Sequence variants of a minibinder against a plasmid stabilization protein

The target was a plasmid stabilization protein from the Microgenomates group.

Target sequence: MYEVYFSRTFDRNLKKIVKNNPKLKIKLRHQIELLSTNPKHPSLRLHKLSGENNWSISITSDIRIIFTIEENRILFNRIGSHDEVY

Starting minibinder sequence: MSKEEQSFPERMKELEEELPEEAEAFKKFLEKNGPNEDSSAFAQKVIASIKDPEEAEKANILFFFLGLEVILAEKKAKEENQ

Folding the sequences together gives this model.
Amino acid sequence: MYEVYFSRTFDRNLKKIVKNNPKLKIKLRHQIELLSTNPKHPSLRLHKLSGENNWSISITSDIRIIFTIEENRILFNRIGSHDEVY
Amino acid sequence: MSKEEQSFPERMKELEEELPEEAEAFKKFLEKNGPNEDSSAFAQKVIASIKDPEEAEKANILFFFLGLEVILAEKKAKEENQ
Repeated sequence: MYEVYFSRTFDRNLKKIVKNNPKLKIKLRHQIELLSTNPKHPSLRLHKLSGENNWSISITSDIRIIFTIEENRILFNRIGSHDEVY
Repeated sequence: MSKEEQSFPERMKELEEELPEEAEAFKKFLEKNGPNEDSSAFAQKVIASIKDPEEAEKANILFFFLGLEVILAEKKAKEENQ
């Protein structure tokens, strides 16, 4: 299991995204758990971005998380819509 | 880089210190029921009862991370038993 870290940017993004959407919170926790245990699960729609160890996964069709991964660490950098995170 | 990042335990400590009564209440609910639709409904009821919008926002984030903490702790326990 990976050690999980959060950037300050991710925290700010998260506050806005979950404020009015309780179902999104459930899905987000599910996707984070999947990433930690089975990063190749198809629902994640994992793909590599430019930059070393820089990746994205889907939370919903509109919402993605951008993160980096090293050894036993996952650092969640940002979350939001396509235009907000790319 | 390290100052812009916090580990999950450090983040939890900060949130719990800001909202200690809310954290204790939700932890007790989670121990009984786990993070599911019932605990999400409980969290929404608590947040809706908070009159201060800033405190309600903090509670929303706290409850999200408490649910996540339980999920990750359960997975870690399974790995240790395997």

All structures here were computed, and every effect on binding is a prediction drawn from them rather than a measurement.

In step 1, F65Y in helix 4 of the binder was predicted to boost binding over the starting design. The phenylalanine had rested against target F6 and L14. Tyrosine kept those contacts and added a hydrogen bond to target D11, suggesting that its hydroxyl suited the polar rim of this hydrophobic patch. The variant became the parent for the next step.

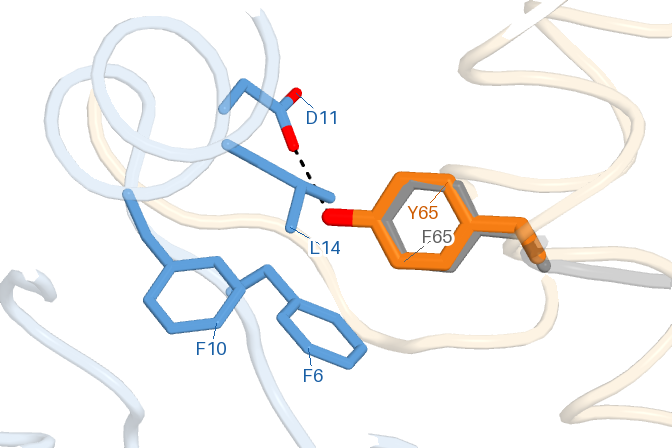
Binder F65Y beside target F6, F10, D11 and L14, with the old side chain in gray, the new one in orange and target residues in blue. Each close-up shows one of several predicted models, with close polar atoms joined by dashes; the description keeps to bonds found in a majority of the models.

Step 2 introduced E14P in helix 1, which made the design far less likely to bind, by the model. Binder E14 had formed a salt bridge with target R8, whereas the variant could not be placed reliably on the target. Proline removed the charge and, lacking a backbone NH, may also have disrupted the helix. The parent was retained.

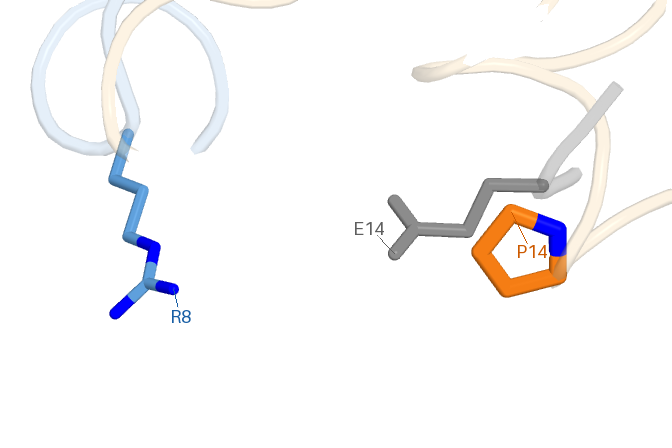
Binder E14P with target R8.

F8M, also in helix 1, was tested in step 3 and was predicted to diminish binding greatly. Binder F8 had made a backbone-to-backbone hydrogen bond with target V4 and lain against target V4 and F6. With methionine, the model found no dependable arrangement of the complex. A flexible, unbranched chain may have fitted this site poorly despite being hydrophobic, and the mutation was dropped.

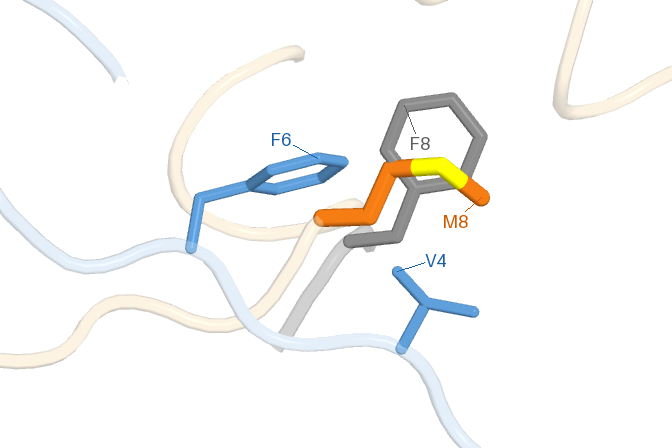
Binder F8M with target V4 and F6.

In step 4, L68Q in helix 4 sharply diminished predicted binding. The leucine had contacted target F6, R29 and I32, and its replacement left the binding mode uncertain. Glutamine probably put a polar amide into largely nonpolar surroundings, where shedding water is costly unless hydrogen bonds compensate. The parent kept L68.

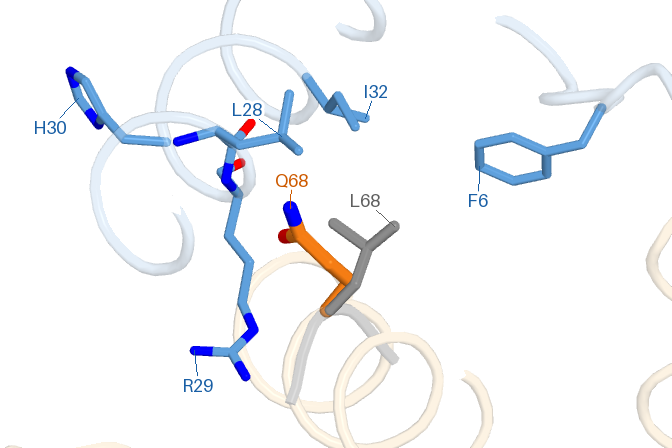
Binder L68Q, overlaid on the parent's pose, with target F6, L28, R29, H30 and I32.

Step 5 made F63H in helix 4, and by the model the variant was more likely to bind. Binder F63 had offered only a backbone hydrogen bond to target R29. Histidine preserved it and added side-chain hydrogen bonds to target K25 and R29, a plausible source of the gain because a phenyl ring has no comparable acceptor. Elsewhere, binder E37, Q44 and N60 gained packing with target I26, P22 and K25, respectively, while binder L72 lost contact with target E33 and binder K75 with target M1. F63H/F65Y became the parent.

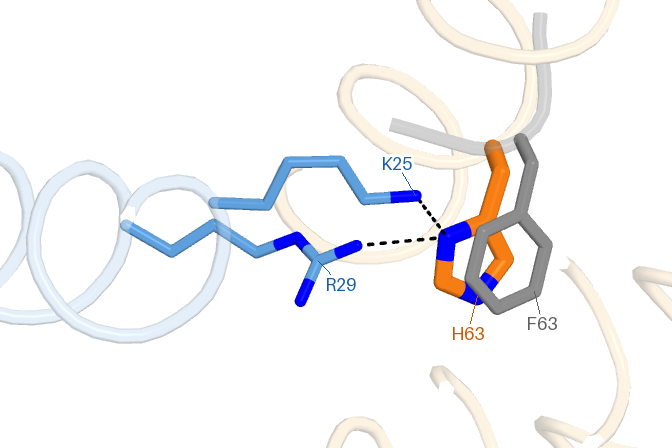
Binder F63H with target K25 and R29.

L72M, further along helix 4, left predicted binding essentially unchanged in step 6. Leucine had only grazed target V4 and S36, and methionine made similarly faint contact with target M1 and V4. The position appeared too peripheral for this exchange to matter, and the mutation was not adopted.

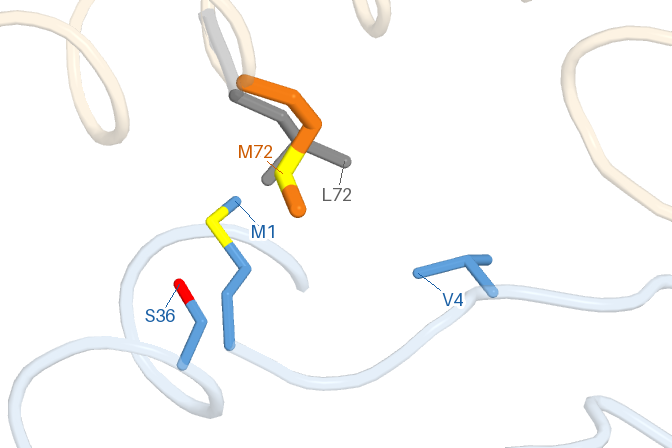
Binder L72M with target M1, V4 and S36.

In step 7, N60Q in helix 4 was predicted to diminish binding. The asparagine had hydrogen-bonded to the backbone of target V18 and to target K25, against which it also packed. Glutamine kept the hydrogen bond to K25 and leaned on target V18 and P22, but lost the bond to the V18 backbone. The extra methylene seemed to carry the amide out of position, and a new salt bridge between binder E57 and target K19 did not make up the difference. The parent kept N60.

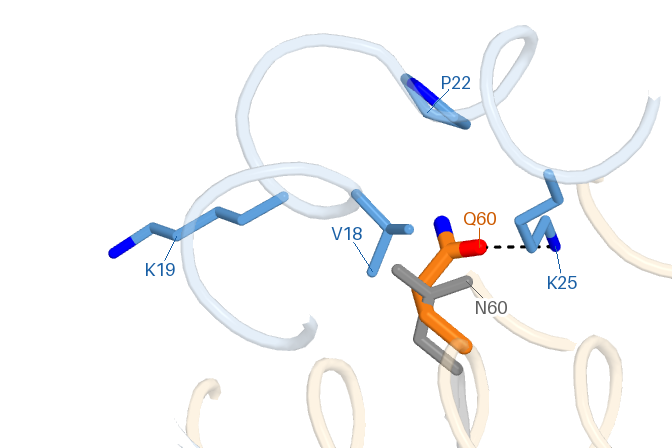
Binder N60Q with target V18, K19, P22 and K25.

Step 8 placed G67E in helix 4, giving a design that the model judged less likely to bind. Glycine had scarcely reached target R29, whereas glutamate lay against it and formed a salt bridge. However, binder L68 lost its own contact with R29, and binder E37 parted from target I26. A side chain here may have crowded the existing packing enough to outweigh the favorable charge pairing. The mutation was set aside.

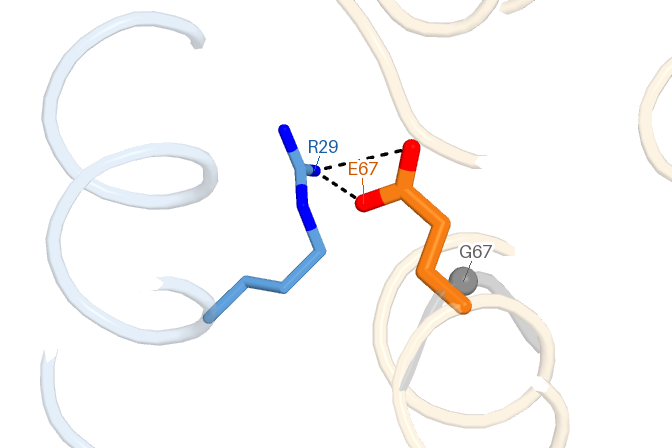
Binder G67E with target R29.

S7I, in the binder's strand, diminished predicted binding in step 9. Serine had sat against target Y5, but isoleucine held no consistent contact with the target. The adjacent binder F8 also lost both its backbone hydrogen bond and its packing with target V4, suggesting that the bulkier residue disturbed the strand pairing. In helix 4, binder L72 gained contact with target V4, and binder K75 left target S36 for a salt bridge with target E33. The parent was unchanged.

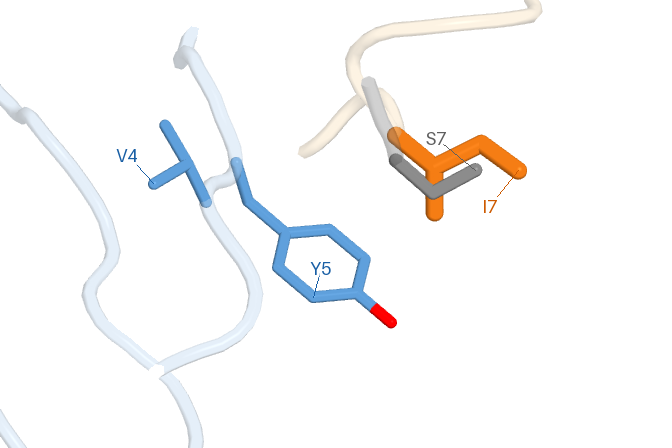
Binder S7I with target V4 and Y5.

In step 10, F64L in helix 4 made binding less likely, by the model. Leucine touched the same target residues as phenylalanine, namely L14, K25, L28 and R29, but the backbone hydrogen bond to R29 disappeared. The smaller side chain probably filled this site between the target's helices less completely. Although binder E79 gained contact with target M1, the mutation was not carried forward.

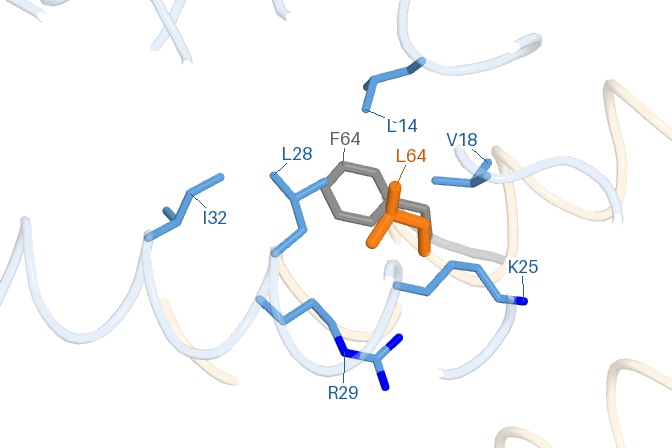
Binder F64L with target L14, V18, K25, L28, R29 and I32.

Step 11 introduced S40E in helix 3, which was predicted to boost binding. Serine had only brushed target P22 and I26. Glutamate extended along target P22, K25 and I26 and formed salt bridges with target K25 and R29, while binder E37 gave up its contact with I26. In contrast to G67E, this mutation apparently brought a carboxylate to the basic patch from a position with room for it. S40E/F63H/F65Y became the parent.

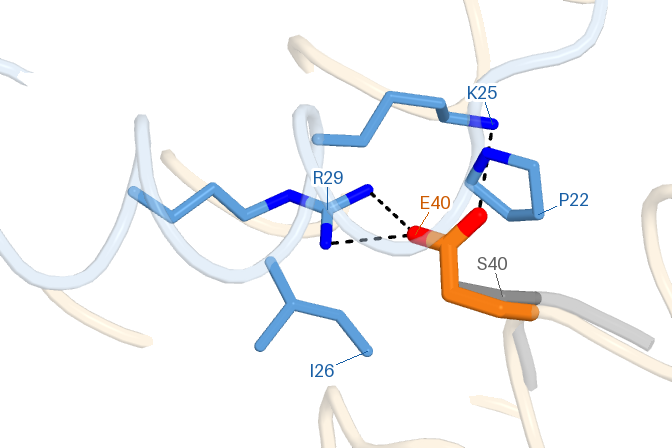
Binder S40E with target P22, K25, I26 and R29.

L72M was tested on this new parent in step 12, and the variant was about as likely to bind, by the model. Leucine had no persistent target contact in this background, and methionine only skimmed target V4. Binder R11 lost its packing with target D11, with little net effect. As in step 6, the parent kept L72.

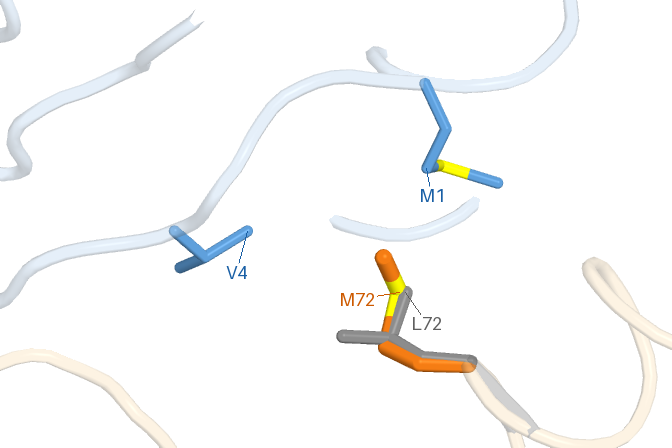
Binder L72M with target M1 and V4.

In step 13, S7E in the strand was predicted to diminish binding. Glutamate maintained the contact with target Y5 but lay close to target E3, where the like charges probably repelled. Binder R11 lost its packing with target D11, and binder E40 lost its contact with target I26 and its salt bridge with target R29. New interactions of binder P35 with target R29 and binder E57 with target K19 did not compensate. Together with S7I, the result suggested that a small, uncharged residue suited this position, and serine was retained.

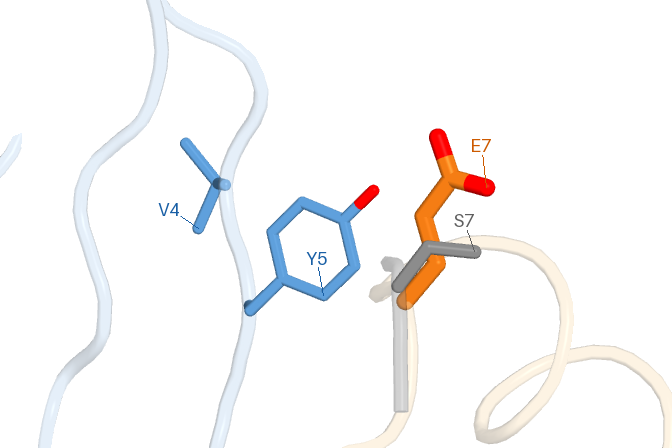
Binder S7E with target V4 and Y5.

Step 14 made F8L in helix 1, and the model found the design more likely to bind. Leucine preserved the backbone hydrogen bond with target V4 and the packing against target V4 and F6. Binder L68 gained contact with target F6, and binder K76 with target M1. The unchanged contacts at position 8 did not explain the gain, but a compact, branched side chain may have fitted better than either the large ring or the flexible methionine of step 3, which was tested on an earlier parent. F8L/S40E/F63H/F65Y became the parent.

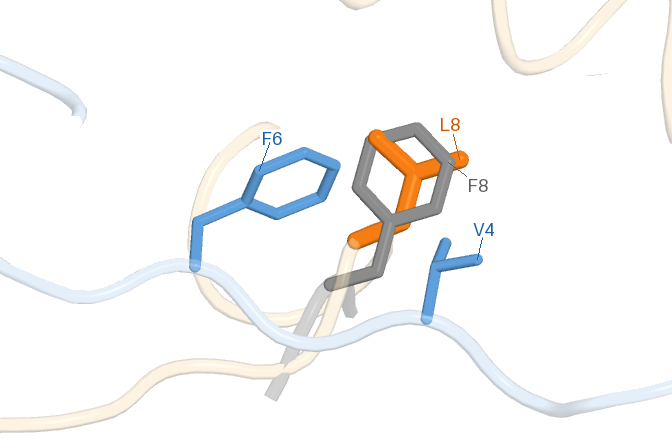
Binder F8L with target V4 and F6.

E5P, in the strand, had no appreciable effect on predicted binding in step 15. Glutamate had formed a salt bridge with target R73 and touched target L75. Proline gave up the salt bridge and lay against target Y5 and L75. Binder E4 also lost its backbone hydrogen bond with target R8, and binder L68 its contact with target F6. The added nonpolar contact may have roughly balanced these losses, and the parent kept E5.

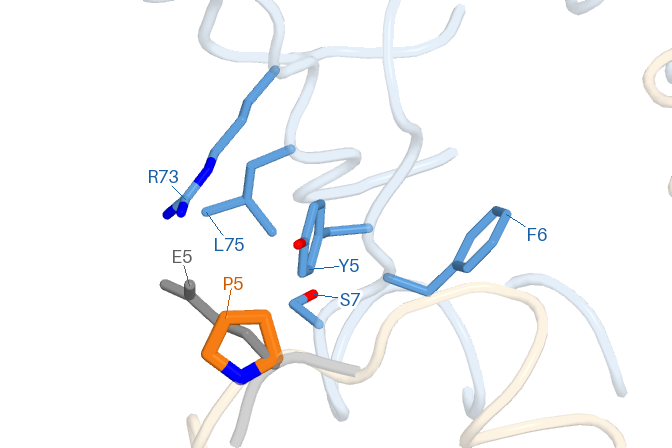
Binder E5P with target Y5, F6, S7, R73 and L75.

In step 16, R11E in helix 1 was predicted to diminish binding. The arginine had rested against target D11 and formed a salt bridge with it. Glutamate touched target F6 but put a negative charge near D11, probably turning attraction into repulsion. Binder L72 gained contact with target V4, while binder K76 lost contact with target M1. The mutation was not kept.

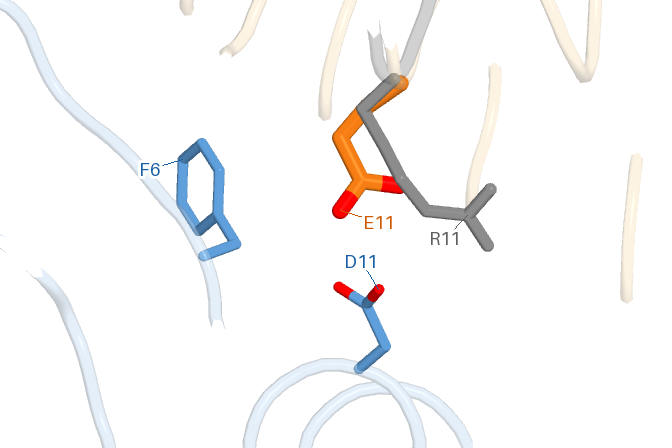
Binder R11E with target F6 and D11.

The best design of the series was F8L/S40E/F63H/F65Y, from step 14. By the model, it was far more likely to bind than the starting design, and its interface was predicted with confidence.

Final minibinder sequence: MSKEEQSLPERMKELEEELPEEAEAFKKFLEKNGPNEDSEAFAQKVIASIKDPEEAEKANILHFYLGLEVILAEKKAKEENQ

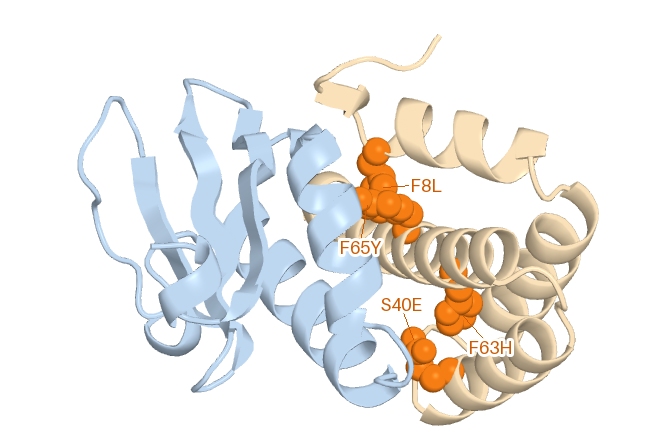
The whole final complex, with the target in pale blue, the binder in pale orange and the side chains of F8L/S40E/F63H/F65Y as orange spheres.

Overall, the predictions favored a binder that paired its backbone with the target's N-terminal strand and laid a helix across the neighboring hydrophobic surface. Binder E4, Q6 and L8 supplied the backbone pairing with target R8, F6 and V4. Among the residues tried, this region did best with a small serine at binder position 7 and a branched leucine at 8. In helix 4, binder I61, F64, Y65, L68 and I71 carried the packing around target F6, L14, L28, R29 and I32. The preferences there were a large aromatic residue at 64, a nonpolar one at 68 and a ring able to hydrogen-bond with target D11 at 65.

Around this core, the model favored polar groups matched to the target in both charge and reach: a basic residue at binder position 11 facing target D11, and a glutamate at 40, a short amide at 60 and a histidine at 63 facing the basic patch of target K25 and R29. Proline at binder position 5 and methionine at 72 were tolerated without benefit. The predictions argued against proline at 14, methionine at 8, glutamine at 60 or 68, a smaller side chain at 64, added bulk at 7 and negative charge near target E3 or D11. They also favored glycine over glutamate at binder position 67, where a new salt bridge came with a loss of neighboring packing.